# Side-chain changes in a nanobody designed against NrdH-redoxin

The target was NrdH-redoxin, a small redox protein with a thioredoxin-like fold. The site addressed by the 122-residue nanobody comprised a strand near the target's C-terminus and the neighbouring loops and helices.

Target sequence: MKKVTIYSKPDCHLCDIAKERVLNVQKRVPFELEMVDIRGTQVLFDRYCEKIPVVAIDEQEIFVYRVSEKVLEKKLQE

Starting nanobody: QVQLVESGGGLVQPGGSLRLSCAASGFSIEDYAMGWYRQAPGKQRELVARFVLDGYTYYADSVKGRFTISGDNAKNTVYLQMNSLKPEDTAVYYCNALDIADGILEEMEDYWGQGTQVTVSS

Co-folded model of the target and the binder:
Amino acid sequence: MKKVTIYSKPDCHLCDIAKERVLNVQKRVPFELEMVDIRGTQVLFDRYCEKIPVVAIDEQEIFVYRVSEKVLEKKLQE
Amino acid sequence: QVQLVESGGGLVQPGGSLRLSCAASGFSIEDYAMGWYRQAPGKQRELVARFVLDGYTYYADSVKGRFTISGDNAKNTVYLQMNSLKPEDTAVYYCNALDIADGILEEMEDYWGQGTQVTVSS
């Protein structure tokens, strides 16, 4: 089963939208969802503080800022 | 054809203020992550602020509380209000636009303006 990770932080409107779209895809395609707060470590903060949300599939970064449900669904079925 | 035109740079004394403008054409700023970078002589270009309309706003620690990025969707223009300027803020300031319409990382491209000089000196 593939894992989708959303790198985000609180008070991030685009992060809320991205999560909503990822959850919509989860209604149709099974995957594990992990939410990661980038403030949790300095390594995460340094990597993502200039760009959130980031959405990864099995630790491969696919989306930044916005998520396409159609493309996510396609990537998950490959 | 994407174009970014910066303006508002100049010479200012320490403690002064400047407002930079970046007029965009060829795209809508709401579909782009808009940013300001700066490059001082002998230094690498650094991100100063990044703005996504209705979204995330980032500031470098060196400018937090002094600089404000904002957008005017009707004028398709992004601003950088710079207050309490210091000599270390002296640099060429570049507007940057990153296409985020689909969000697909491998397809993202960015565009740069020609830059505007900001000099903070007595």
């Amino acid at each position: 089963m593939k894992k989708v990770t959303i790198y985000s932080k609180p008070d991030c409107h685009l992060c809320d939208i991205a999560k909503e779209r990822v959850l919509n895809v989860q209604k149709r395609v099974p995957f594990e969802l992990e939410m990661v707060d980038i403030r949790g470590t300095q390594v995460l903060f340094d990597r993502y503080c200039e760009k959130i949300p980031v959405v990864a599939i099995d630790e491969q970064e696919i989306f930044v800022y916005r998520v396409s449900e159609k493309v996510l669904e396609k990537k998950l079925q490959e | 054809q994407v174009q970014l035109v910066e303006s508002g740079g100049g010479l200012v004394q320490p403690g002064g203020s400047l407002r930079l403008s970046c007029a965009a054409s060829g795209f809508s700023i709401e579909d782009y992550a808009m940013g300001w970078y700066r490059q001082a002589p002998g230094k690498q270009r650094e991100l100063v602020a990044r703005f996504v309309l209705d979204g995330y706003t980032y500031y470098a620690d060196s400018v937090k509380g002094r600089f404000t990025i904002s957008g005017d969707n009707a004028k398709n223009t992004v601003y950088l209000q710079m207050n309490s300027l210091k000599p270390e803020d002296t640099a060429v300031y570049y507007c940057n636009a990153l296409d985020i319409a689909d969000g697909i990382l491998e397809e993202m491209e960015d565009y740069w303006g020609q830059g505007t000089q900001v000099t903070v000196s007595s």

Residues are numbered sequentially along each chain, not by an antibody scheme, and belong to the binder unless marked as the target's. All structures and effects on binding were computed, not measured.

In the starting model, CDR3 lay along the target strand, with Gly103 and Leu105 making backbone hydrogen bonds to target Val64 and Ile62, respectively. Ala33, Val52, Ile100 and Met108 surrounded target Tyr65. In CDR1, Glu30 and Asp31 engaged target Arg66, while in CDR2, Tyr56 and Tyr58 covered the target's Cys49–Ile52 loop. Each variant was built on and compared with the reference, meaning the best design up to that point.

## Variant 1

Changing Arg50 to Tyr and Tyr56 to Gly was expected to weaken the complex greatly. Arg50 had only grazed the target, but Tyr56 had rested against target Cys49 and Ile52 and hydrogen-bonded to the former's backbone. No reliable pose emerged, plausibly because glycine left this loop uncovered.

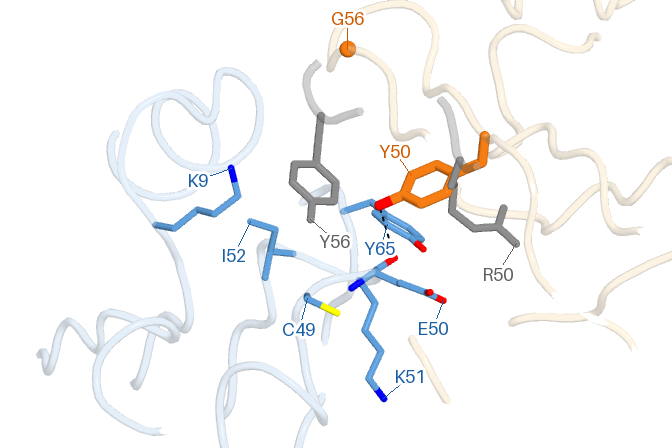
Tyr56 to Gly and Arg50 to Tyr near target Cys49, Ile52 and Tyr65, with old side chains gray, new ones orange and target residues blue. Dashes in these pictures mark polar contacts in a single prediction; the description keeps to bonds found in a majority of the models.

## Variant 2

Following Tyr56 to Arg, Tyr58 to Trp, Ile100 to Tyr and Leu105 to Thr, predicted binding was severely impaired. All four original side chains had packed against the target, two from CDR2 and two from CDR3. The variant could not be placed with confidence, and no single change could be blamed.

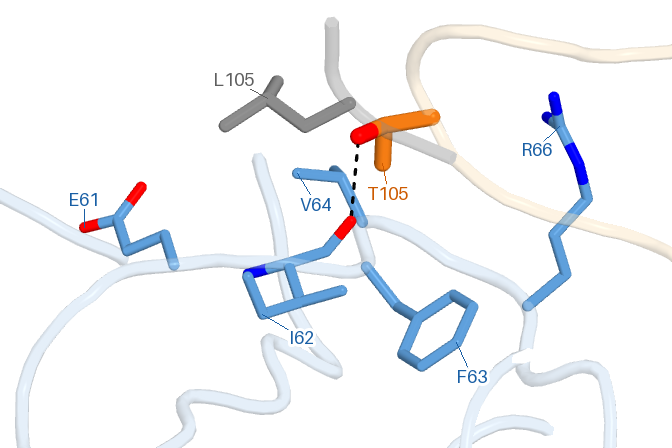
Leu105 to Thr beside target Glu61, Ile62 and Val64.

## Variant 3

With Val52 to Tyr and Ala101 to Tyr included, the binder was predicted to fall far short of the reference. Val52 had sat between target Leu14 and Tyr65, whereas Ala101 was peripheral. A large ring may not fit the valine's space, although the pose was too uncertain to confirm this.

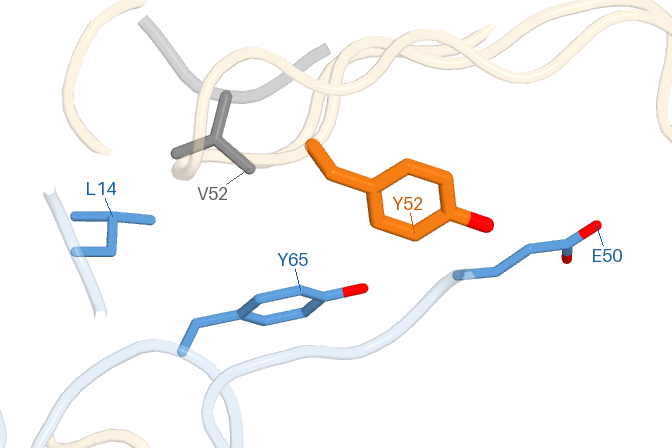
Val52 to Tyr near target Leu14 and Tyr65.

## Variant 4

Introducing Gly103 to Phe and Met108 to Ile sharply decreased the computed affinity. Gly103 had paired with the backbone of target Val64, and Met108 had covered target Val64 and Tyr65. No dependable pose remained. A side chain at position 103 could obstruct the close approach that backbone pairing requires.

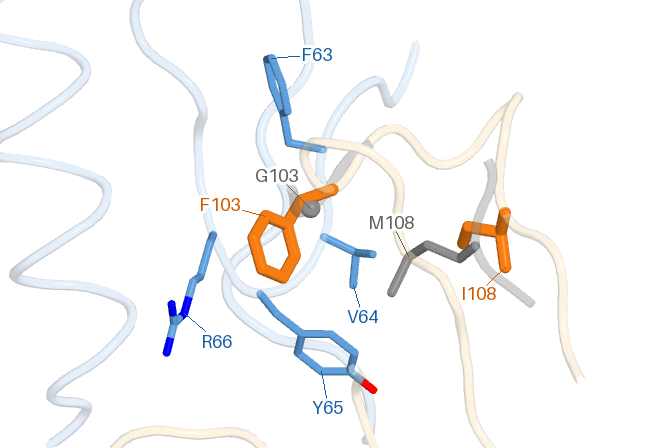
Gly103 to Phe and Met108 to Ile near target Phe63, Val64 and Tyr65.

## Variant 5

Introduced into the reference, Ile100 to Val, Asp102 to Gly, Ile104 to Phe and Leu105 to Ala produced a large loss in modelled binding. Ile104 had contacted target Phe63 and Val71, and Leu105 target Glu61 and Val64. The new pose was unresolved. Shorter side chains and an extra glycine may have loosened CDR3's hold on the strand.

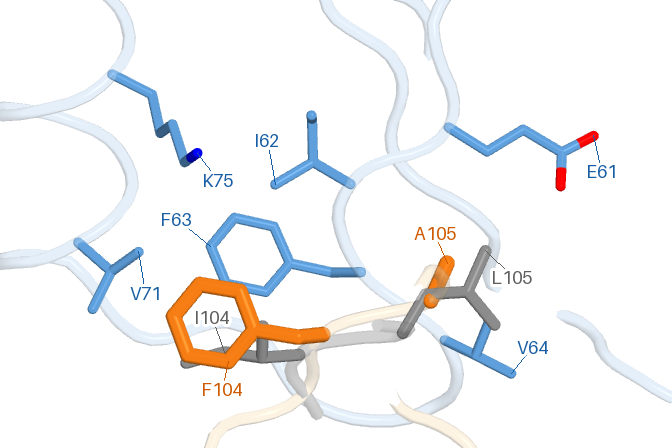
Leu105 to Ala and Ile104 to Phe near target Glu61, Phe63, Val64 and Val71.

## Variant 6

Changing Asp54 to Ser and Asp102 to Asn was expected to leave the complex about as strong as before. Both positions remained marginal, the first near target His13 and the second near target Phe63, Arg66 and Ser68. Neither negative charge appeared essential in this background. The reference was retained.

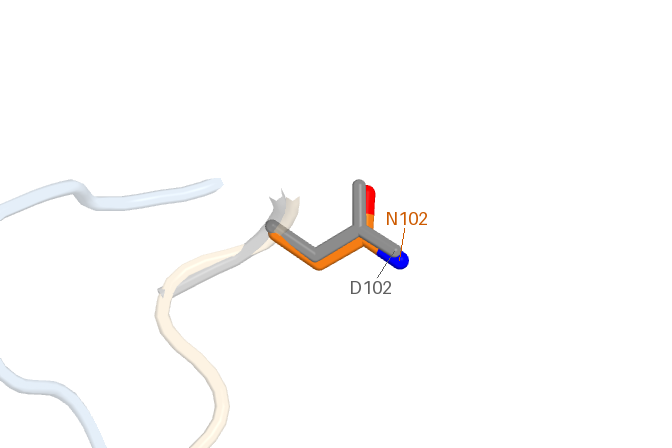
Asp102 to Asn, with no target residue close enough to be drawn.

## Variant 7

After Asp31 to Val and Asp102 to Tyr, the complex showed impaired predicted binding. Valine could not reproduce Asp31's salt bridge with target Arg66, and Tyr102 added only glancing contact. Met108 also left target Tyr65. The missing charge pair was a likely contributor.

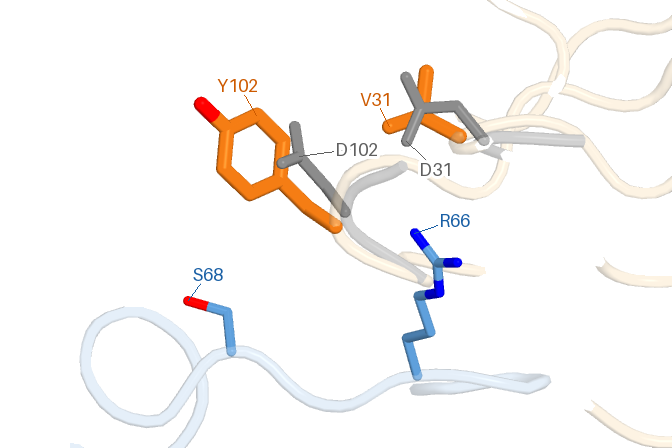
Asp102 to Tyr and Asp31 to Val near target Arg66 and Ser68.

## Variant 8

A binder carrying Ala33 to Val and Gly103 to His was predicted to underperform the reference by a wide margin. Ala33 had abutted target Tyr65, and Gly103 had bonded to the target strand. Enlarging both small residues probably crowded the interface, but no trustworthy pose was obtained.

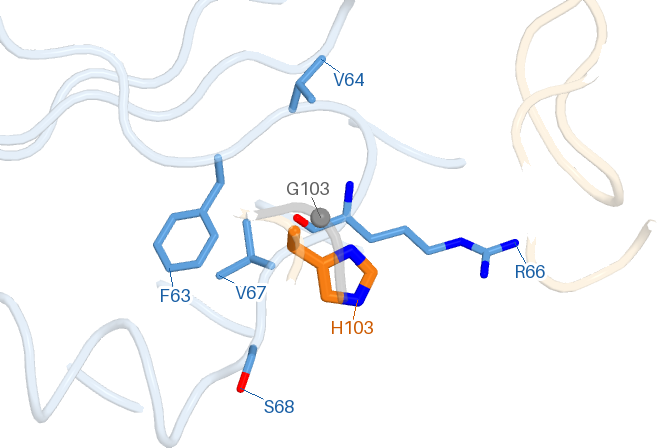
Gly103 to His near target Phe63, Val64 and Arg66.

## Variant 9

Introducing Glu30 to Arg and Ala101 to Thr increased the predicted affinity. Position 30 kept its backbone hydrogen bond to target Arg66, which position 101 still only brushed. Elsewhere, Tyr56 gained packing against target Leu14 and Tyr65, while Met108 lost contact with the latter. The contacts of the changed residues did not explain the gain. Both changes were carried into the new reference.

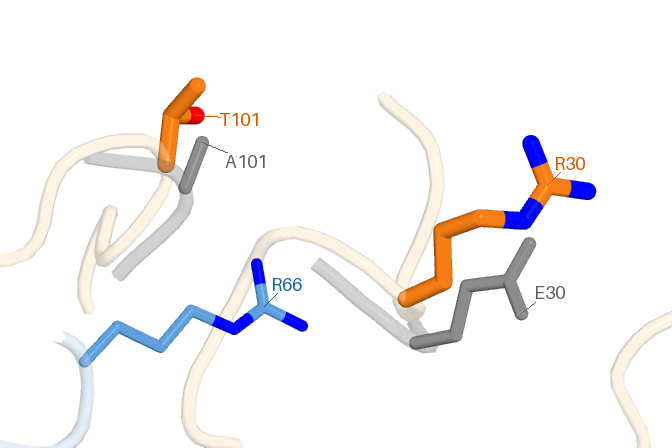
Glu30 to Arg and Ala101 to Thr beside target Arg66.

## Variant 10

In this reference, Asp54 to Glu and Tyr56 to Phe produced a gain in computed binding. Without its hydroxyl, residue 56 lost the hydrogen bond to target Cys49. Its ring stayed on target Ile52 and Tyr65 and exchanged contact with target Leu14 for target Glu50, while Glu54 remained peripheral. This suggested that the ring's packing mattered more than the hydrogen bond. Both changes were kept.

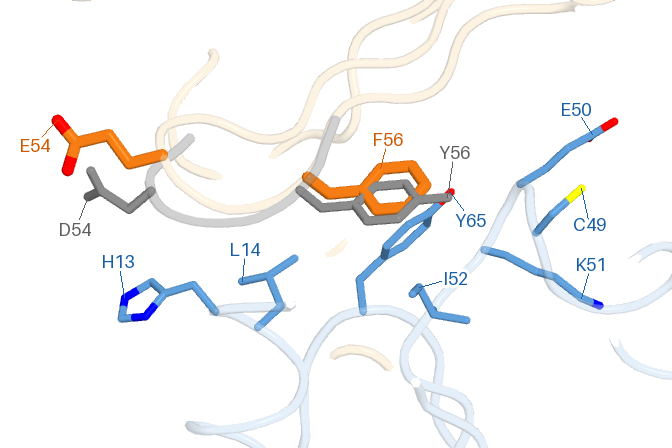
Tyr56 to Phe and Asp54 to Glu near target His13, Leu14, Glu50, Ile52 and Tyr65.

## Variant 11

Changing Tyr58 to Trp and Met108 to Val was expected to weaken the complex. Tryptophan reached the same partners as tyrosine, target Cys49 and Glu50, whereas the shorter valine nearly lost target Val64. Reduced reach may have outweighed the new packing of Glu54 and Phe56 against target Leu14.

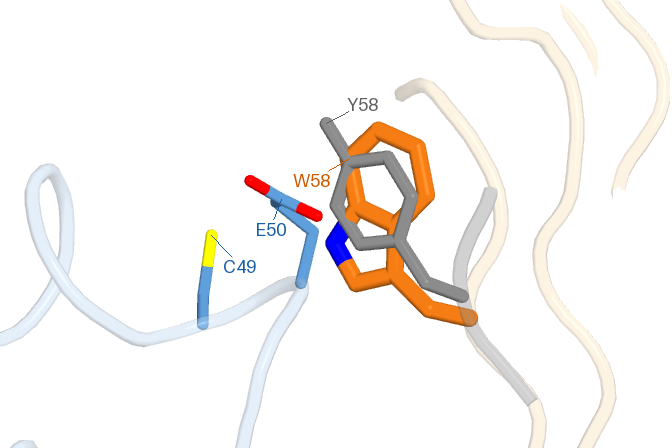
Tyr58 to Trp beside target Cys49 and Glu50.

## Variant 12

Following Val52 to Asp, Glu54 to Arg, Gly103 to Glu and Leu105 to Tyr, modelled binding was greatly impaired. No credible pose was found. Possible causes included a charge where Val52 had met target Leu14 and Tyr65, and added bulk at both residues paired with the target strand.

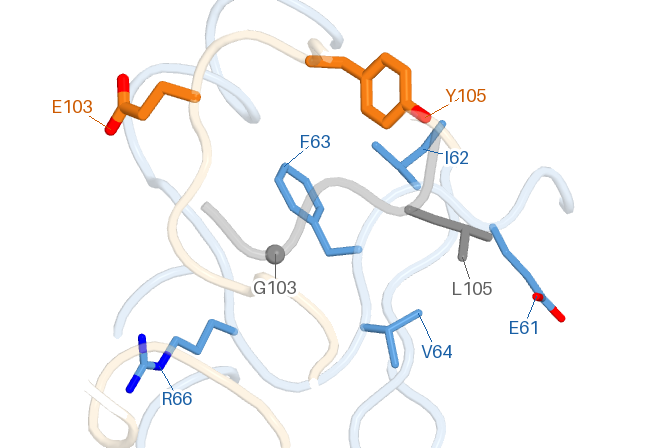
Leu105 to Tyr and Gly103 to Glu near target Ile62 and Val64, with the variant laid onto the earlier design's pose.

## Variant 13

With Ala33 to Val and Gly55 to Asn included, the binder was predicted to trail the reference. Val33 still met target Tyr65, but Asn55 lost glycine's faint contact with target His13 and Leu14. Leu53 replaced Val52 against target Leu14, and both Arg30 and Asp31 lost their bonds to target Arg66. The added bulk may have shifted the binder on the site.

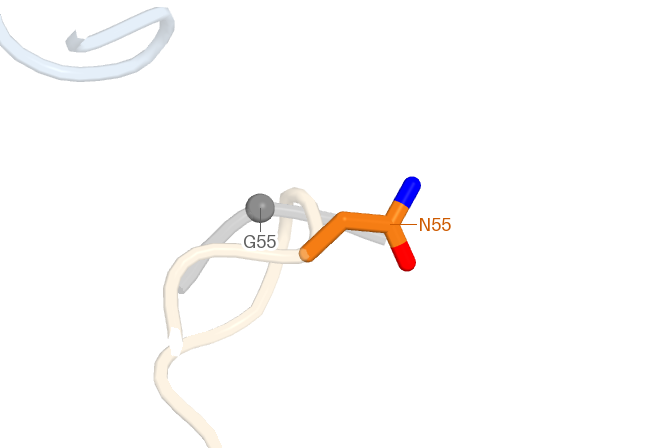
Gly55 to Asn, with the old binder laid onto the new pose and no target residue close enough to be drawn.

## Variant 14

Introducing Tyr58 to Phe, Leu98 to Ile, Glu107 to Arg and Glu109 to Lys increased the computed affinity. Phe58 retained the packing against target Cys49 and Glu50, and the other three new residues made no consistent target contact. Glu54 and Phe56 now reached target Leu14, and Met108 regained target Tyr65. In this model Glu54 also formed a salt bridge with target Arg66. The benefit may therefore have been indirect, through loop positioning or overall charge. All four changes entered the reference.

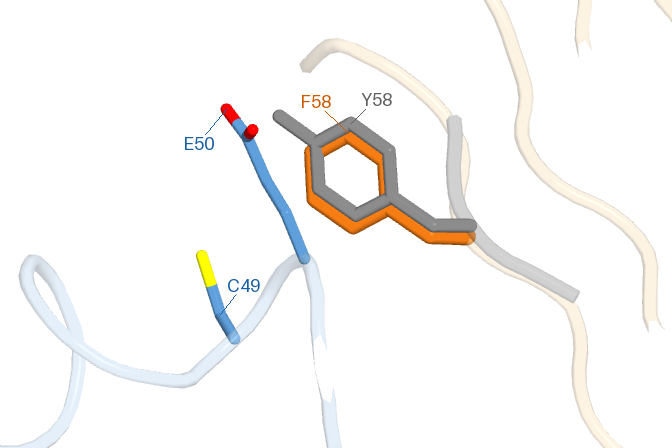
Tyr58 to Phe beside target Cys49 and Glu50.

## Variant 15

Introduced into the reference, Ala33 to Leu and Phe56 to Tyr produced a large loss in predicted binding. Leu33 stayed against target Tyr65, but Val52 and residue 56 both lost it, and Tyr56 kept only target Leu14. New hydrogen bonds from Arg50 did not compensate. Because tyrosine had fitted position 56 earlier, crowding by leucine was the likelier cause.

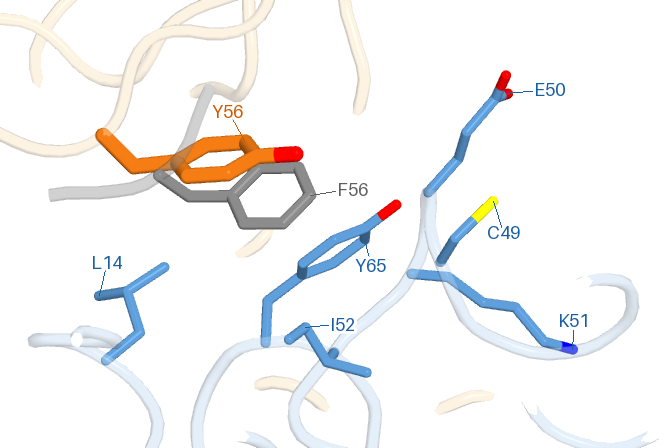
Phe56 to Tyr near target Leu14, Ile52 and Tyr65.

## Variant 16

Changing Arg30 to Val and Gly55 to Ala was expected to weaken the complex. Alanine's methyl group added packing against target His13 and Leu14. However, target Arg66 lost its hydrogen bond with residue 30 and its salt bridges with Asp31 and Glu54. The small nonpolar gain apparently could not replace this polar network.

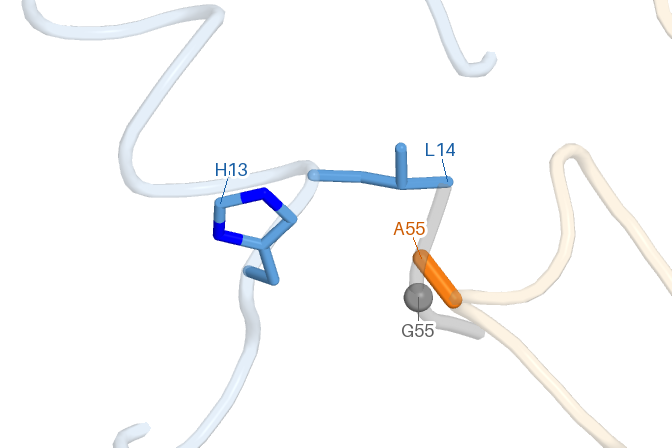
Gly55 to Ala beside target His13 and Leu14.

## Variant 17

After Glu54 to Met and Asp102 to Leu, the complex showed much poorer computed binding. Methionine lost both the salt bridge to target Arg66 and the packing against target Leu14, while residue 102 stayed marginal. Phe56 and Met108 also lost some packing, although Glu106 gained a salt bridge to target Lys75. The contrast with variant 6 suggested that the acid at position 54 mattered once it engaged the target.

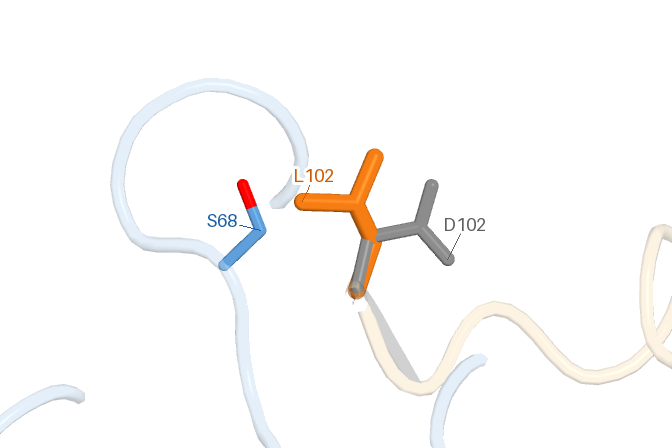
Asp102 to Leu near target Ser68.

## Variant 18

A binder with Asp31 to Tyr and Phe56 to Tyr was predicted to underperform the reference. Tyr56 recovered its hydrogen bond to the backbone of target Cys49 but left target Glu50. Residues 30 and 31 lost their bonds to target Arg66, and Val52 parted from target Tyr65. As in variant 7, removal of the Asp31 charge was a plausible cause.

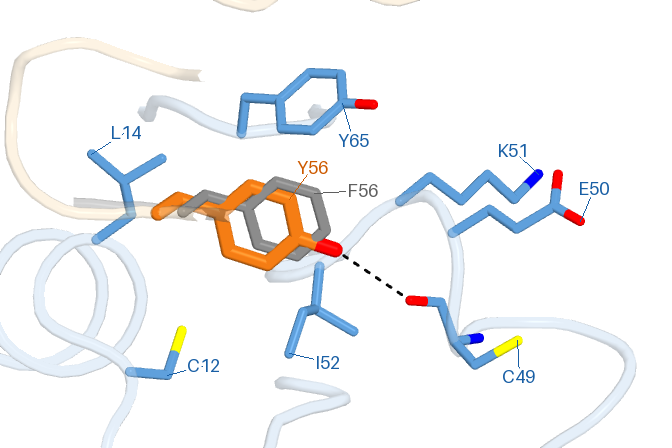
Phe56 to Tyr near target Leu14, Cys49, Ile52 and Tyr65.

## Variant 19

Introducing Phe56 to Ile and Gly103 to Val greatly decreased the predicted affinity. Isoleucine kept only a faint contact with target Leu14 in place of the ring's broad packing, and Val103 lost the backbone hydrogen bond to target Val64. The Asp31 salt bridge also disappeared. Side chains that branch close to the backbone may suit neither position, although the two effects were not separated.

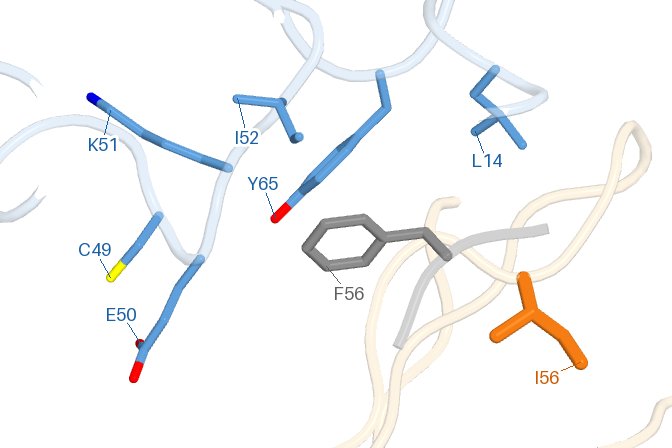
Phe56 to Ile near target Leu14, Glu50, Ile52 and Tyr65.

## Final design

Variant 14 was the best overall and was predicted to bind far better than the starting nanobody. It combined Glu30 to Arg, Asp54 to Glu, Tyr56 to Phe, Tyr58 to Phe, Leu98 to Ile, Ala101 to Thr, Glu107 to Arg and Glu109 to Lys. Its interface was modelled with confidence.

Final sequence: QVQLVESGGGLVQPGGSLRLSCAASGFSIRDYAMGWYRQAPGKQRELVARFVLEGFTFYADSVKGRFTISGDNAKNTVYLQMNSLKPEDTAVYYCNAIDITDGILERMKDYWGQGTQVTVSS

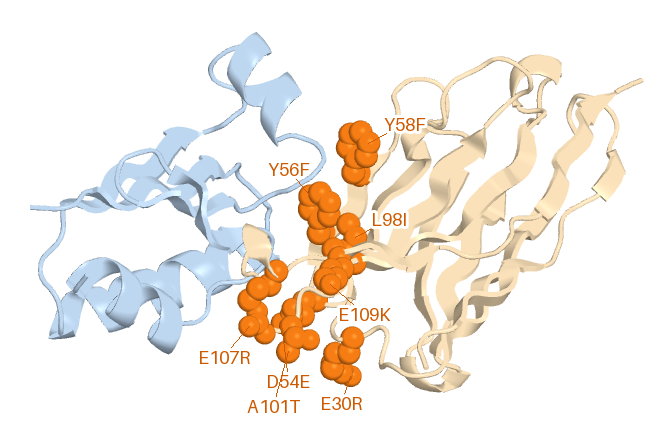
The whole final complex, with the target pale blue, the binder pale orange and side chains that differ from the start as orange spheres.

## What the predictions favored

Along the target strand, the predictions favored backbone pairing through Gly103 and Leu105, supported by nonpolar Ile100, Ile104 and Met108. Around target Tyr65 and Leu14, they favored compact Ala33 and Val52 beside an aromatic ring at position 56. Phenylalanine at both 56 and 58 covered the target's Cys49–Ile52 loop without needing a hydroxyl. Target Arg66 was best served by acidic Asp31 and Glu54, together with a backbone hydrogen bond from residue 30.

Changes always came in groups, so rules for single positions remain inferences. Every variant that replaced Gly103, Leu105 or Val52 had much weaker predicted binding, as did every one lacking a ring at position 56. The predictions also argued against enlarging Ala33 or Gly55, shortening Met108, or giving up the salt bridges to target Arg66 in exchange for extra contact at the rim.